Redesigning a minibinder against an archaeal acetolactate synthase

The target was acetolactate synthase from a Nitrososphaerales archaeon, possibly a single domain of the protein.

Target sequence: MAVTQISVFVENKPGRFAEISTRLERAKVKTLAFCIADAGDFGIIRLVVNRPELATKALKGFAESSIHVIATSITKKFSVSKIAVLLRSKKINIDYAYTSTKPIGGNPTLILRVDDIARTEKALKEKGAKVLVQEDLS

Starting binder: SFSEESLDEIVDSVFEKIEQLLEEKGGDLTPEDVVDVVMSLYRASGGVVSISYLLLKANPVIKKITSDPREVSDIMERIFYKLAEAKREIRNQ

Predicted complex (target, then binder):
Amino acid sequence: MAVTQISVFVENKPGRFAEISTRLERAKVKTLAFCIADAGDFGIIRLVVNRPELATKALKGFAESSIHVIATSITKKFSVSKIAVLLRSKKINIDYAYTSTKPIGGNPTLILRVDDIARTEKALKEKGAKVLVQEDLS
Amino acid sequence: SFSEESLDEIVDSVFEKIEQLLEEKGGDLTPEDVVDVVMSLYRASGGVVSISYLLLKANPVIKKITSDPREVSDIMERIFYKLAEAKREIRNQ
Repeated sequence: MAVTQISVFVENKPGRFAEISTRLERAKVKTLAFCIADAGDFGIIRLVVNRPELATKALKGFAESSIHVIATSITKKFSVSKIAVLLRSKKINIDYAYTSTKPIGGNPTLILRVDDIARTEKALKEKGAKVLVQEDLS
Repeated sequence: SFSEESLDEIVDSVFEKIEQLLEEKGGDLTPEDVVDVVMSLYRASGGVVSISYLLLKANPVIKKITSDPREVSDIMERIFYKLAEAKREIRNQ
């Protein structure tokens, strides 16, 4: 199953990220990657976690949405720039990107929001890049 | 002017009616309709209604209108950024 990103919509008030992080920790959910999109008084916290169904339960009371994202390993052969050039050659637009907080399976992981998951997976796999699935994030 | 409690009741009433229309299959509600309702509620309140509250009430409605998770995400982010912009406009008046 493709990797799930959870987006949580919050006002930028002191303690909101701490509250979310604490709820996930108490639910025994690991955060493998995150980023924050800032819009001044408000933010979107984007999370890739090992157990997205438990995360959604733990975050009850927040507006949220979930989508599939690409998670691909960063290696000597597949640097960030090489991945970006490959996707450009296939006319695949990257809406945004961020990285894992720690290596997954020994490698940093690039998280990509793209319109077409299946087409992007195919492009990466055809060149021998490792594309993670949700089950890889245990 | 409206109190916070009466504004919350108005928002709740609006979204309760929207959810009822969706369950009855009698409405041709689009995601754009929800965006318009949210923006109208926020601006009519003079920016007093909580953006977090509006997003929380709109979230389940949008999920009922479309089964496509990418569309849900795009619409939620669009509402989010439109509300943030509206707040800045009201603050600058």

Every structure and binding outcome here is a prediction, with no experimental measurement behind it.

Round 1 introduced R70I into the binder's fourth helix, which kept its predicted affinity about the same. The arginine had only grazed target I67, R113 and D115, and isoleucine still grazed I67 and R113. With so little contact either way, the position probably contributed little in this design. The starting binder remained the reference, the design each new variant had to beat.

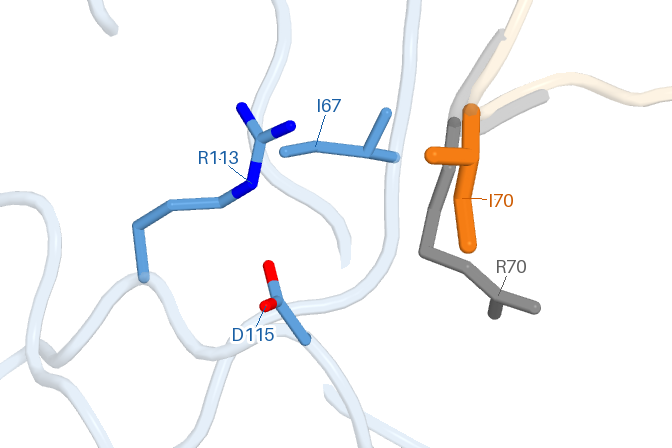
R70I beside target I67, R113 and D115, with the old side chain in gray, the new one in orange and target residues in blue. In every panel, a dashed line is a polar contact in that particular model; only those that persist from model to model count as bonds in the text.

Round 2 combined P69G, M76Q and R91M, and the variant was predicted to bind less strongly. In the reference, binder P69 lay at the edge of target S66 and I67, M76 packed against target F9, and R91 formed a salt bridge with target D41. The variant could not be placed on the target with confidence, so its contacts are unknown. Added flexibility, a more polar partner for F9 or the missing charge could each have hurt. None of the edits was kept.

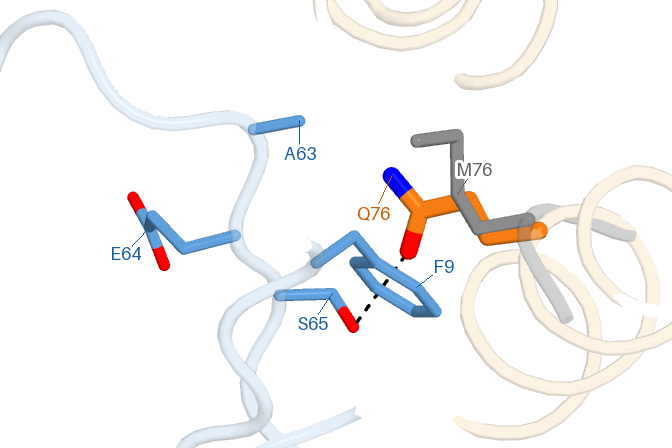
M76Q with target F9, A63, E64 and S65.

When L56Q was introduced in round 3, the predicted complex was weaker. The leucine, on the binder's third helix, had rested against target F62, whereas glutamine only brushed G61, F62 and A63. Binder S52 also lost its contact with target E11. A polar amide was presumably a poor substitute for a hydrophobic side chain beside that ring, and L56 stayed.

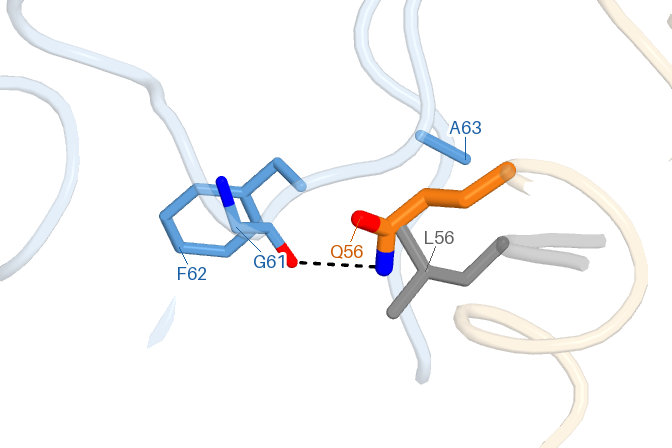
L56Q with target G61, F62 and A63.

For N59R, in round 4, the predicted call was no real difference. Binder N59 had packed against target A63 and hydrogen-bonded to the backbone of E64. Arginine kept that bond and added packing and a salt bridge with E64. Nearby contacts were reshuffled, however: binder K63 lost its own bond to the E64 backbone, and binder L56 moved from target F62 to A63. The gains and losses may have cancelled, and the reference was unchanged.

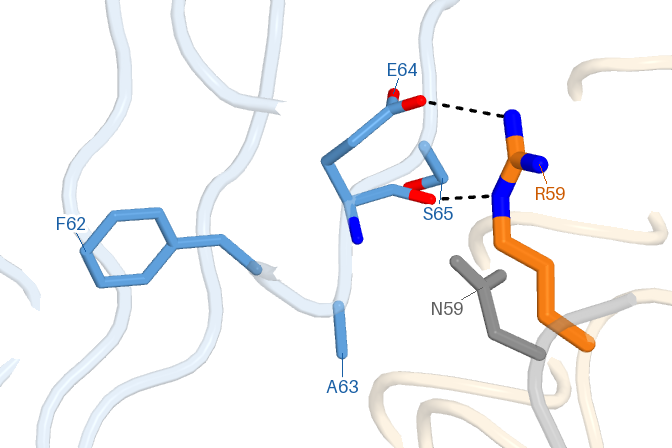
N59R with target F62, A63, E64 and S65.

Round 5 tried M76I, a predicted impairment to binding. Isoleucine packed against target F9 just as methionine had, and binder L55 reached F9 too. But binder S52, L56 and N59 lost their packing on target E11, F62 and A63, respectively. A side chain that branches close to the backbone may have fitted less well than flexible methionine, unsettling the neighboring helix. M76 was retained.

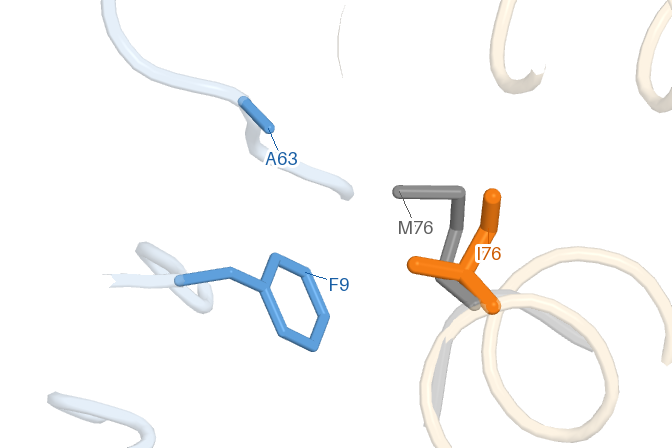
M76I with target F9 and A63.

Introducing K87R in round 6 left the predicted affinity about where it was. Toward the end of the binder's fourth helix, both side chains packed against target D41 and F42 and formed a salt bridge with D41. Either long, positive residue seemed able to do the job, so lysine stayed.

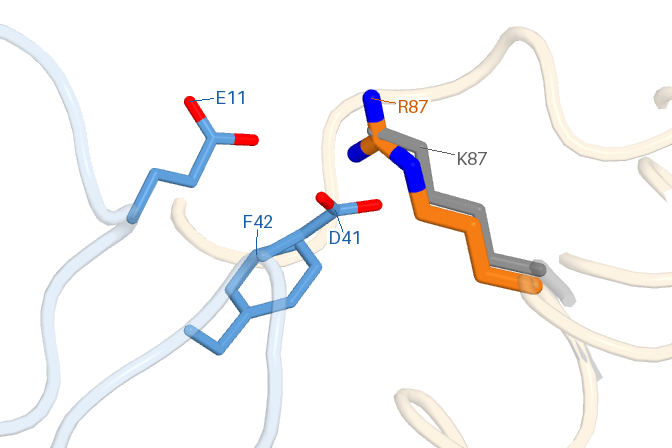
K87R with target E11, D41 and F42.

The S73D variant of round 7 was predicted to bind more strongly. Serine, on the fourth helix, had made a hydrogen bond to target R113. Aspartate formed a salt bridge there instead, hydrogen-bonded to target S7 and S65, and packed against S65 and I67. A carboxylate suits a site with an arginine and hydroxyl groups, which likely explains the gain. Elsewhere, binder A84 picked up target F42, while binder S52 and E77 lost packing on target E11 and F9. This variant became the reference.

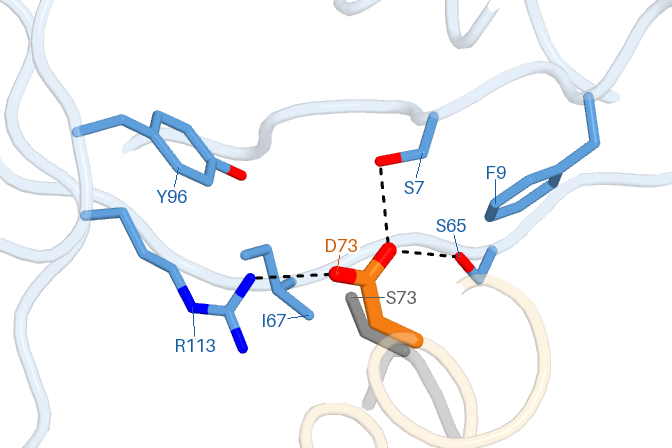
S73D with target S7, F9, S65, I67, Y96 and R113.

When F2L, Y53N and F80V were introduced together in round 8, the predicted complex was much tighter. Binder positions 2 and 53 had no lasting contact with the target before or after. F80 had lain against target F9, F42, G43 and I44, and the smaller valine kept F9 and F42. On the third helix, binder I51 gained packing on target E11 and L55 on target V10, although binder D73 and Y81 lost packing on target S65 and I44.

Removing a bulky ring may have let the helices settle closer to the target, but no variant separated the edits, so none can take the credit alone. All three were carried into the new reference.

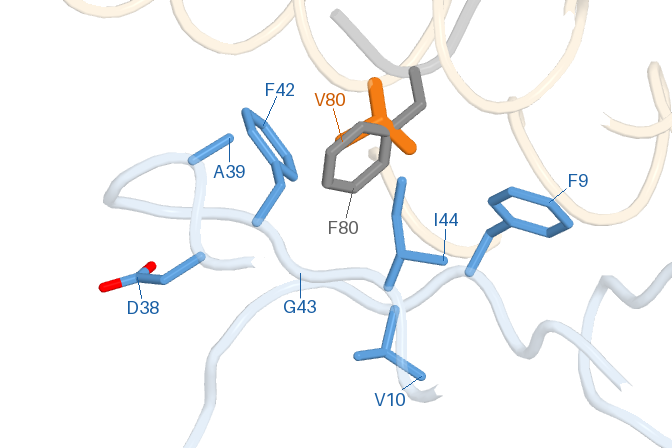
F80V with target F9, V10, A39, F42, G43 and I44.

The predicted call on V61L, in round 9, was no difference. Neither valine nor leucine at this third-helix position made steady contact with the target. Binder V72 gained packing on target S65, with no evident benefit, and the edit was dropped.

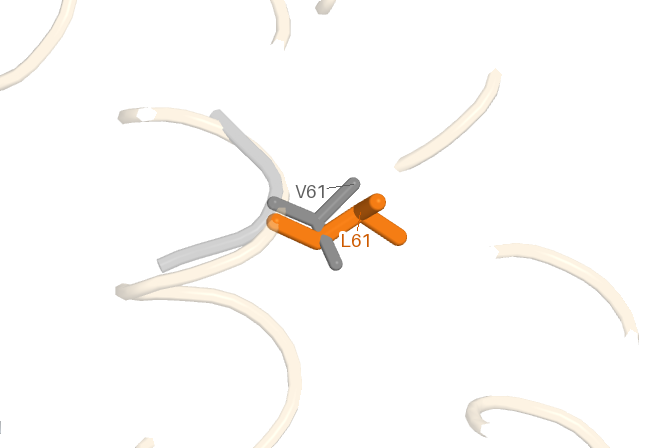
V61L on the binder, with no target residue close enough to be drawn.

Round 10 tested K63R, which was predicted to impair binding. Like the lysine, arginine formed a salt bridge with target E64 and a hydrogen bond to its backbone. The only contact lost was between binder L55 and target V10. The bulkier head group may have nudged the third helix, but the local contacts do not explain the result. K63 stayed.

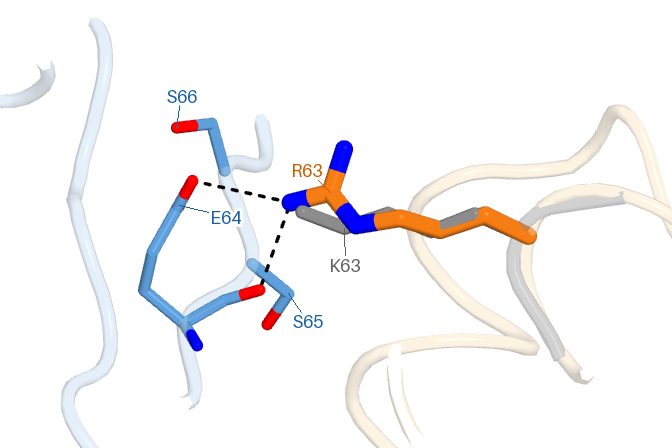
K63R with target E64, S65 and S66.

Introducing K87R into the updated reference in round 11 kept the predicted affinity about the same. Binder K87 by now formed salt bridges with both E11 and D41 of the target and packed against D41. Arginine reproduced all of this and was not adopted.

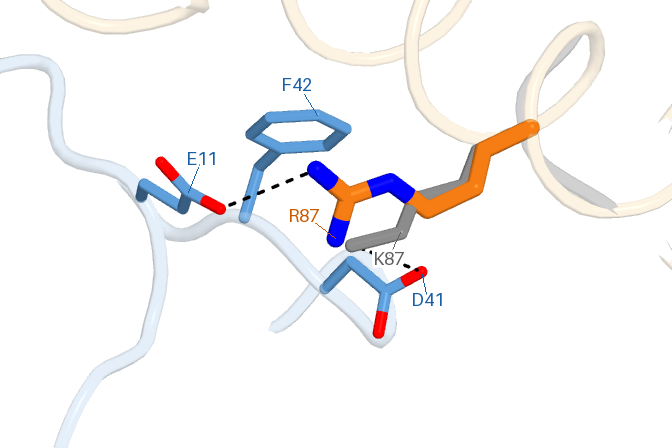
K87R with target E11, D41 and F42.

The M76V variant of round 12 was predicted to bind far less strongly. Valine still touched target F9, but binder I51, L55 and N59 lost their packing on target E11, V10 and A63, with L55 shifting to F42. As with isoleucine, a β-branched residue kept the local contact while the third helix lost packing. This suggests that methionine's length and flexibility helped seat both helices, and it was kept.

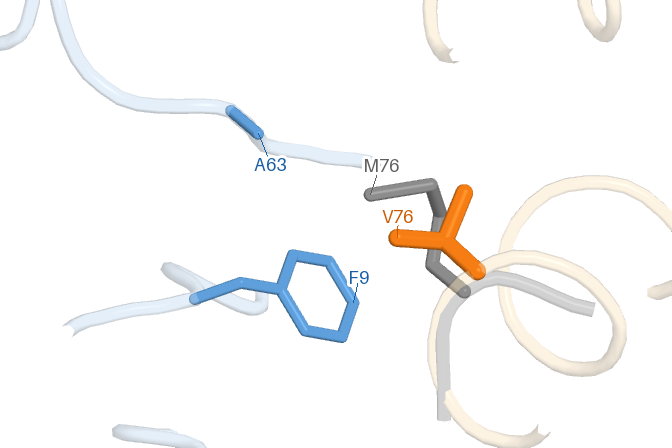
M76V with target F9 and A63.

When L56Y was introduced in round 13, the predicted complex was essentially no different. Tyrosine packed against target G61 and F62, as leucine did. Taken with the glutamine result, this suggests that the position needed a sizeable nonpolar surface, whether aliphatic or aromatic. The reference kept its leucine.

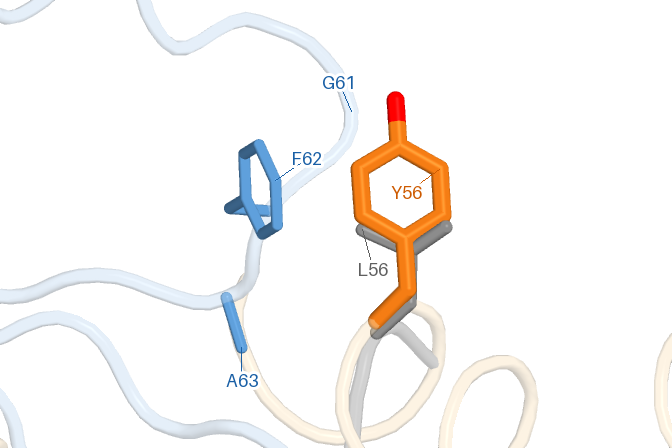
L56Y with target G61, F62 and A63.

For Y81L, in round 14, the prediction again came out even. The tyrosine, on the fourth helix, had packed against target A39, which leucine hardly reached, and binder V72 gained contact with target S65. The ring's contact with A39 was apparently dispensable, but replacing it brought no advantage, so Y81 stayed.

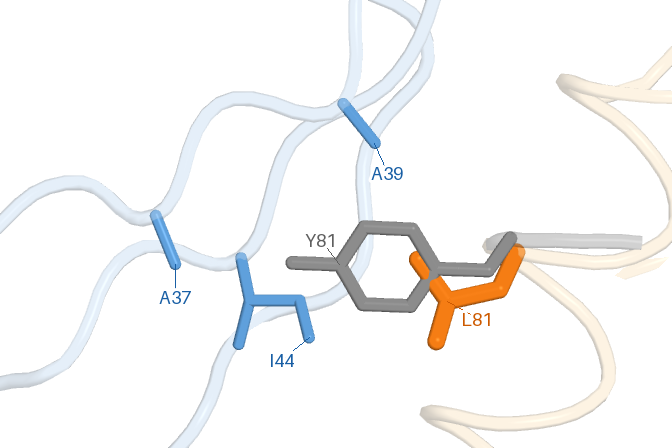
Y81L with target A37, A39 and I44.

Round 15 brought together P69Q, E77L and R91K, a predicted impairment and a large one. Binder Q69 packed against target S66, which proline had only skimmed. L77 kept the glutamate's packing on target I44 but could not keep its salt bridge with R46. K91, though still positive, lost the arginine's salt bridge with target D41. Binder R70 gained a hydrogen bond to the backbone of target V114, and binder L55 lost target V10. The broken salt bridges are plausible causes, but the edits were not tested separately, and all were discarded.

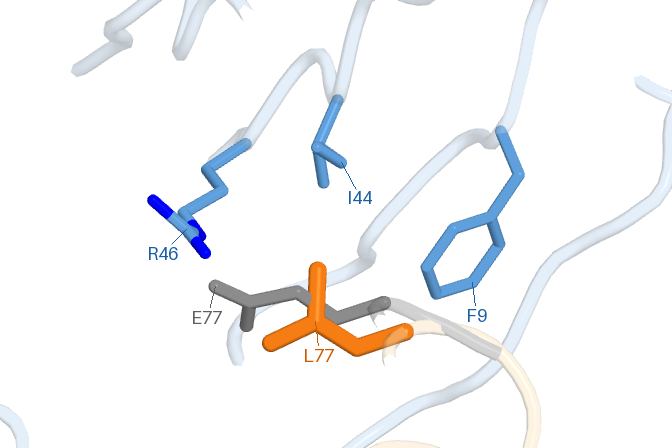
E77L with target F9, I44 and R46.

Introducing I51G in round 16 greatly raised the predicted affinity. The isoleucine, on the third helix, had packed against target E11 and F42. Glycine gave up that packing and hydrogen-bonded to E11 through its backbone, while binder L55 took up contact with F42. Removing the side chain probably let the carboxylate approach the main chain, a better partner for it than a hydrocarbon. This variant became the reference.

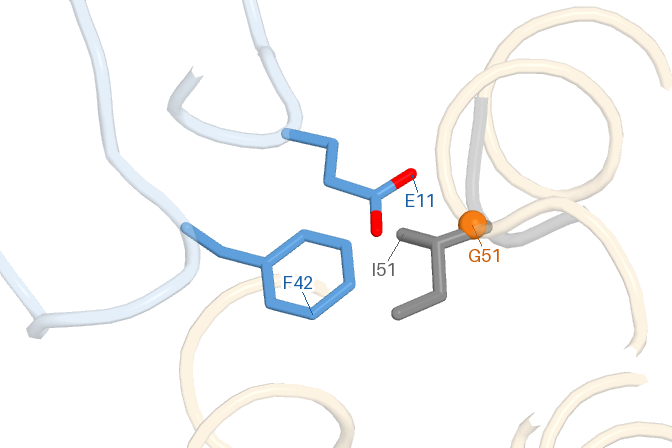
I51G with target E11 and F42.

Round 17 applied K87R to that reference, and the variant was expected to bind about as strongly. Lysine formed a salt bridge with target E11 and packed against D41. Arginine kept both, adding a salt bridge with D41 and packing on F42. The extra contacts brought no clear predicted gain, and lysine was retained.

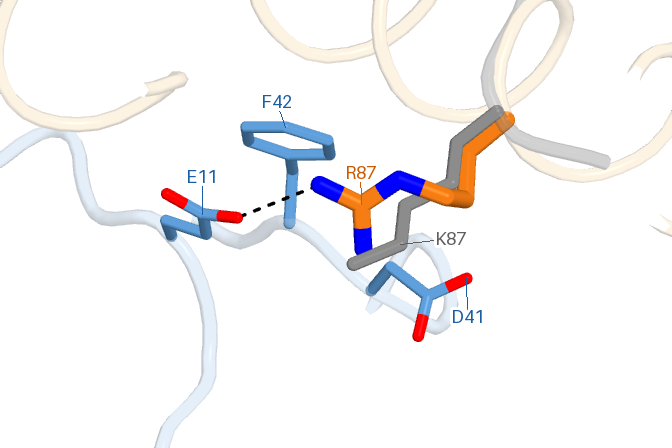
K87R with target E11, D41 and F42.

The best design was therefore the one from round 16, carrying F2L, I51G, Y53N, S73D and F80V. It had a confidently modelled interface and was predicted to bind far better than the starting binder.

Final binder: SLSEESLDEIVDSVFEKIEQLLEEKGGDLTPEDVVDVVMSLYRASGGVVSGSNLLLKANPVIKKITSDPREVDDIMERIVYKLAEAKREIRNQ

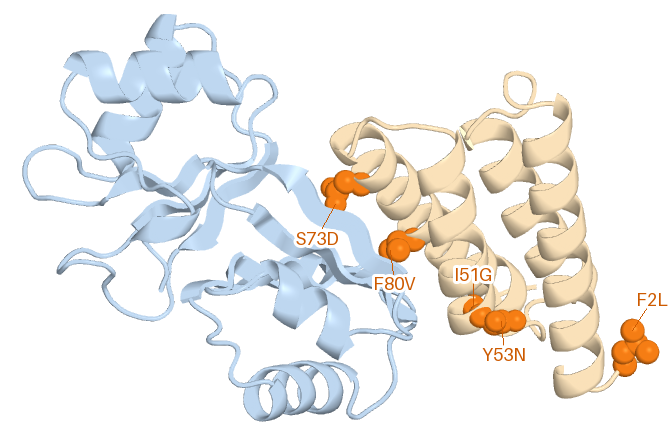
The final complex, with the target in pale blue, the binder in pale orange and the side chains that differ from the start as orange spheres.

For this target, the predictions favor a binder whose third and fourth helices cover the hydrophobic patch around target F9, F42 and I44. Binder L55, M76, V80, L83 and A84 supplied that cover. Position 76 did best with methionine and poorly with β-branched residues, while valine at 80 was supported only as part of a combined edit. Against target F62, position 56 accepted leucine or tyrosine but suffered with glutamine.

Around that patch, the predictions favor matched polar groups. Glycine at binder position 51 beat bulky isoleucine, with the backbones of G51 and S52 bonding to target E11. Aspartate at 73 suited target S7, S65 and R113, and binder D74 also paired with R113. Target E64 was held by binder N59 and K63, where arginine was tolerated at 59 but disfavored at 63. Lysine or arginine served equally at 87, near target E11 and D41. The salt bridges from binder E77 to target R46 and from binder R91 to target D41 look worth preserving, as does binder P69, although these residues were only ever replaced in combined edits.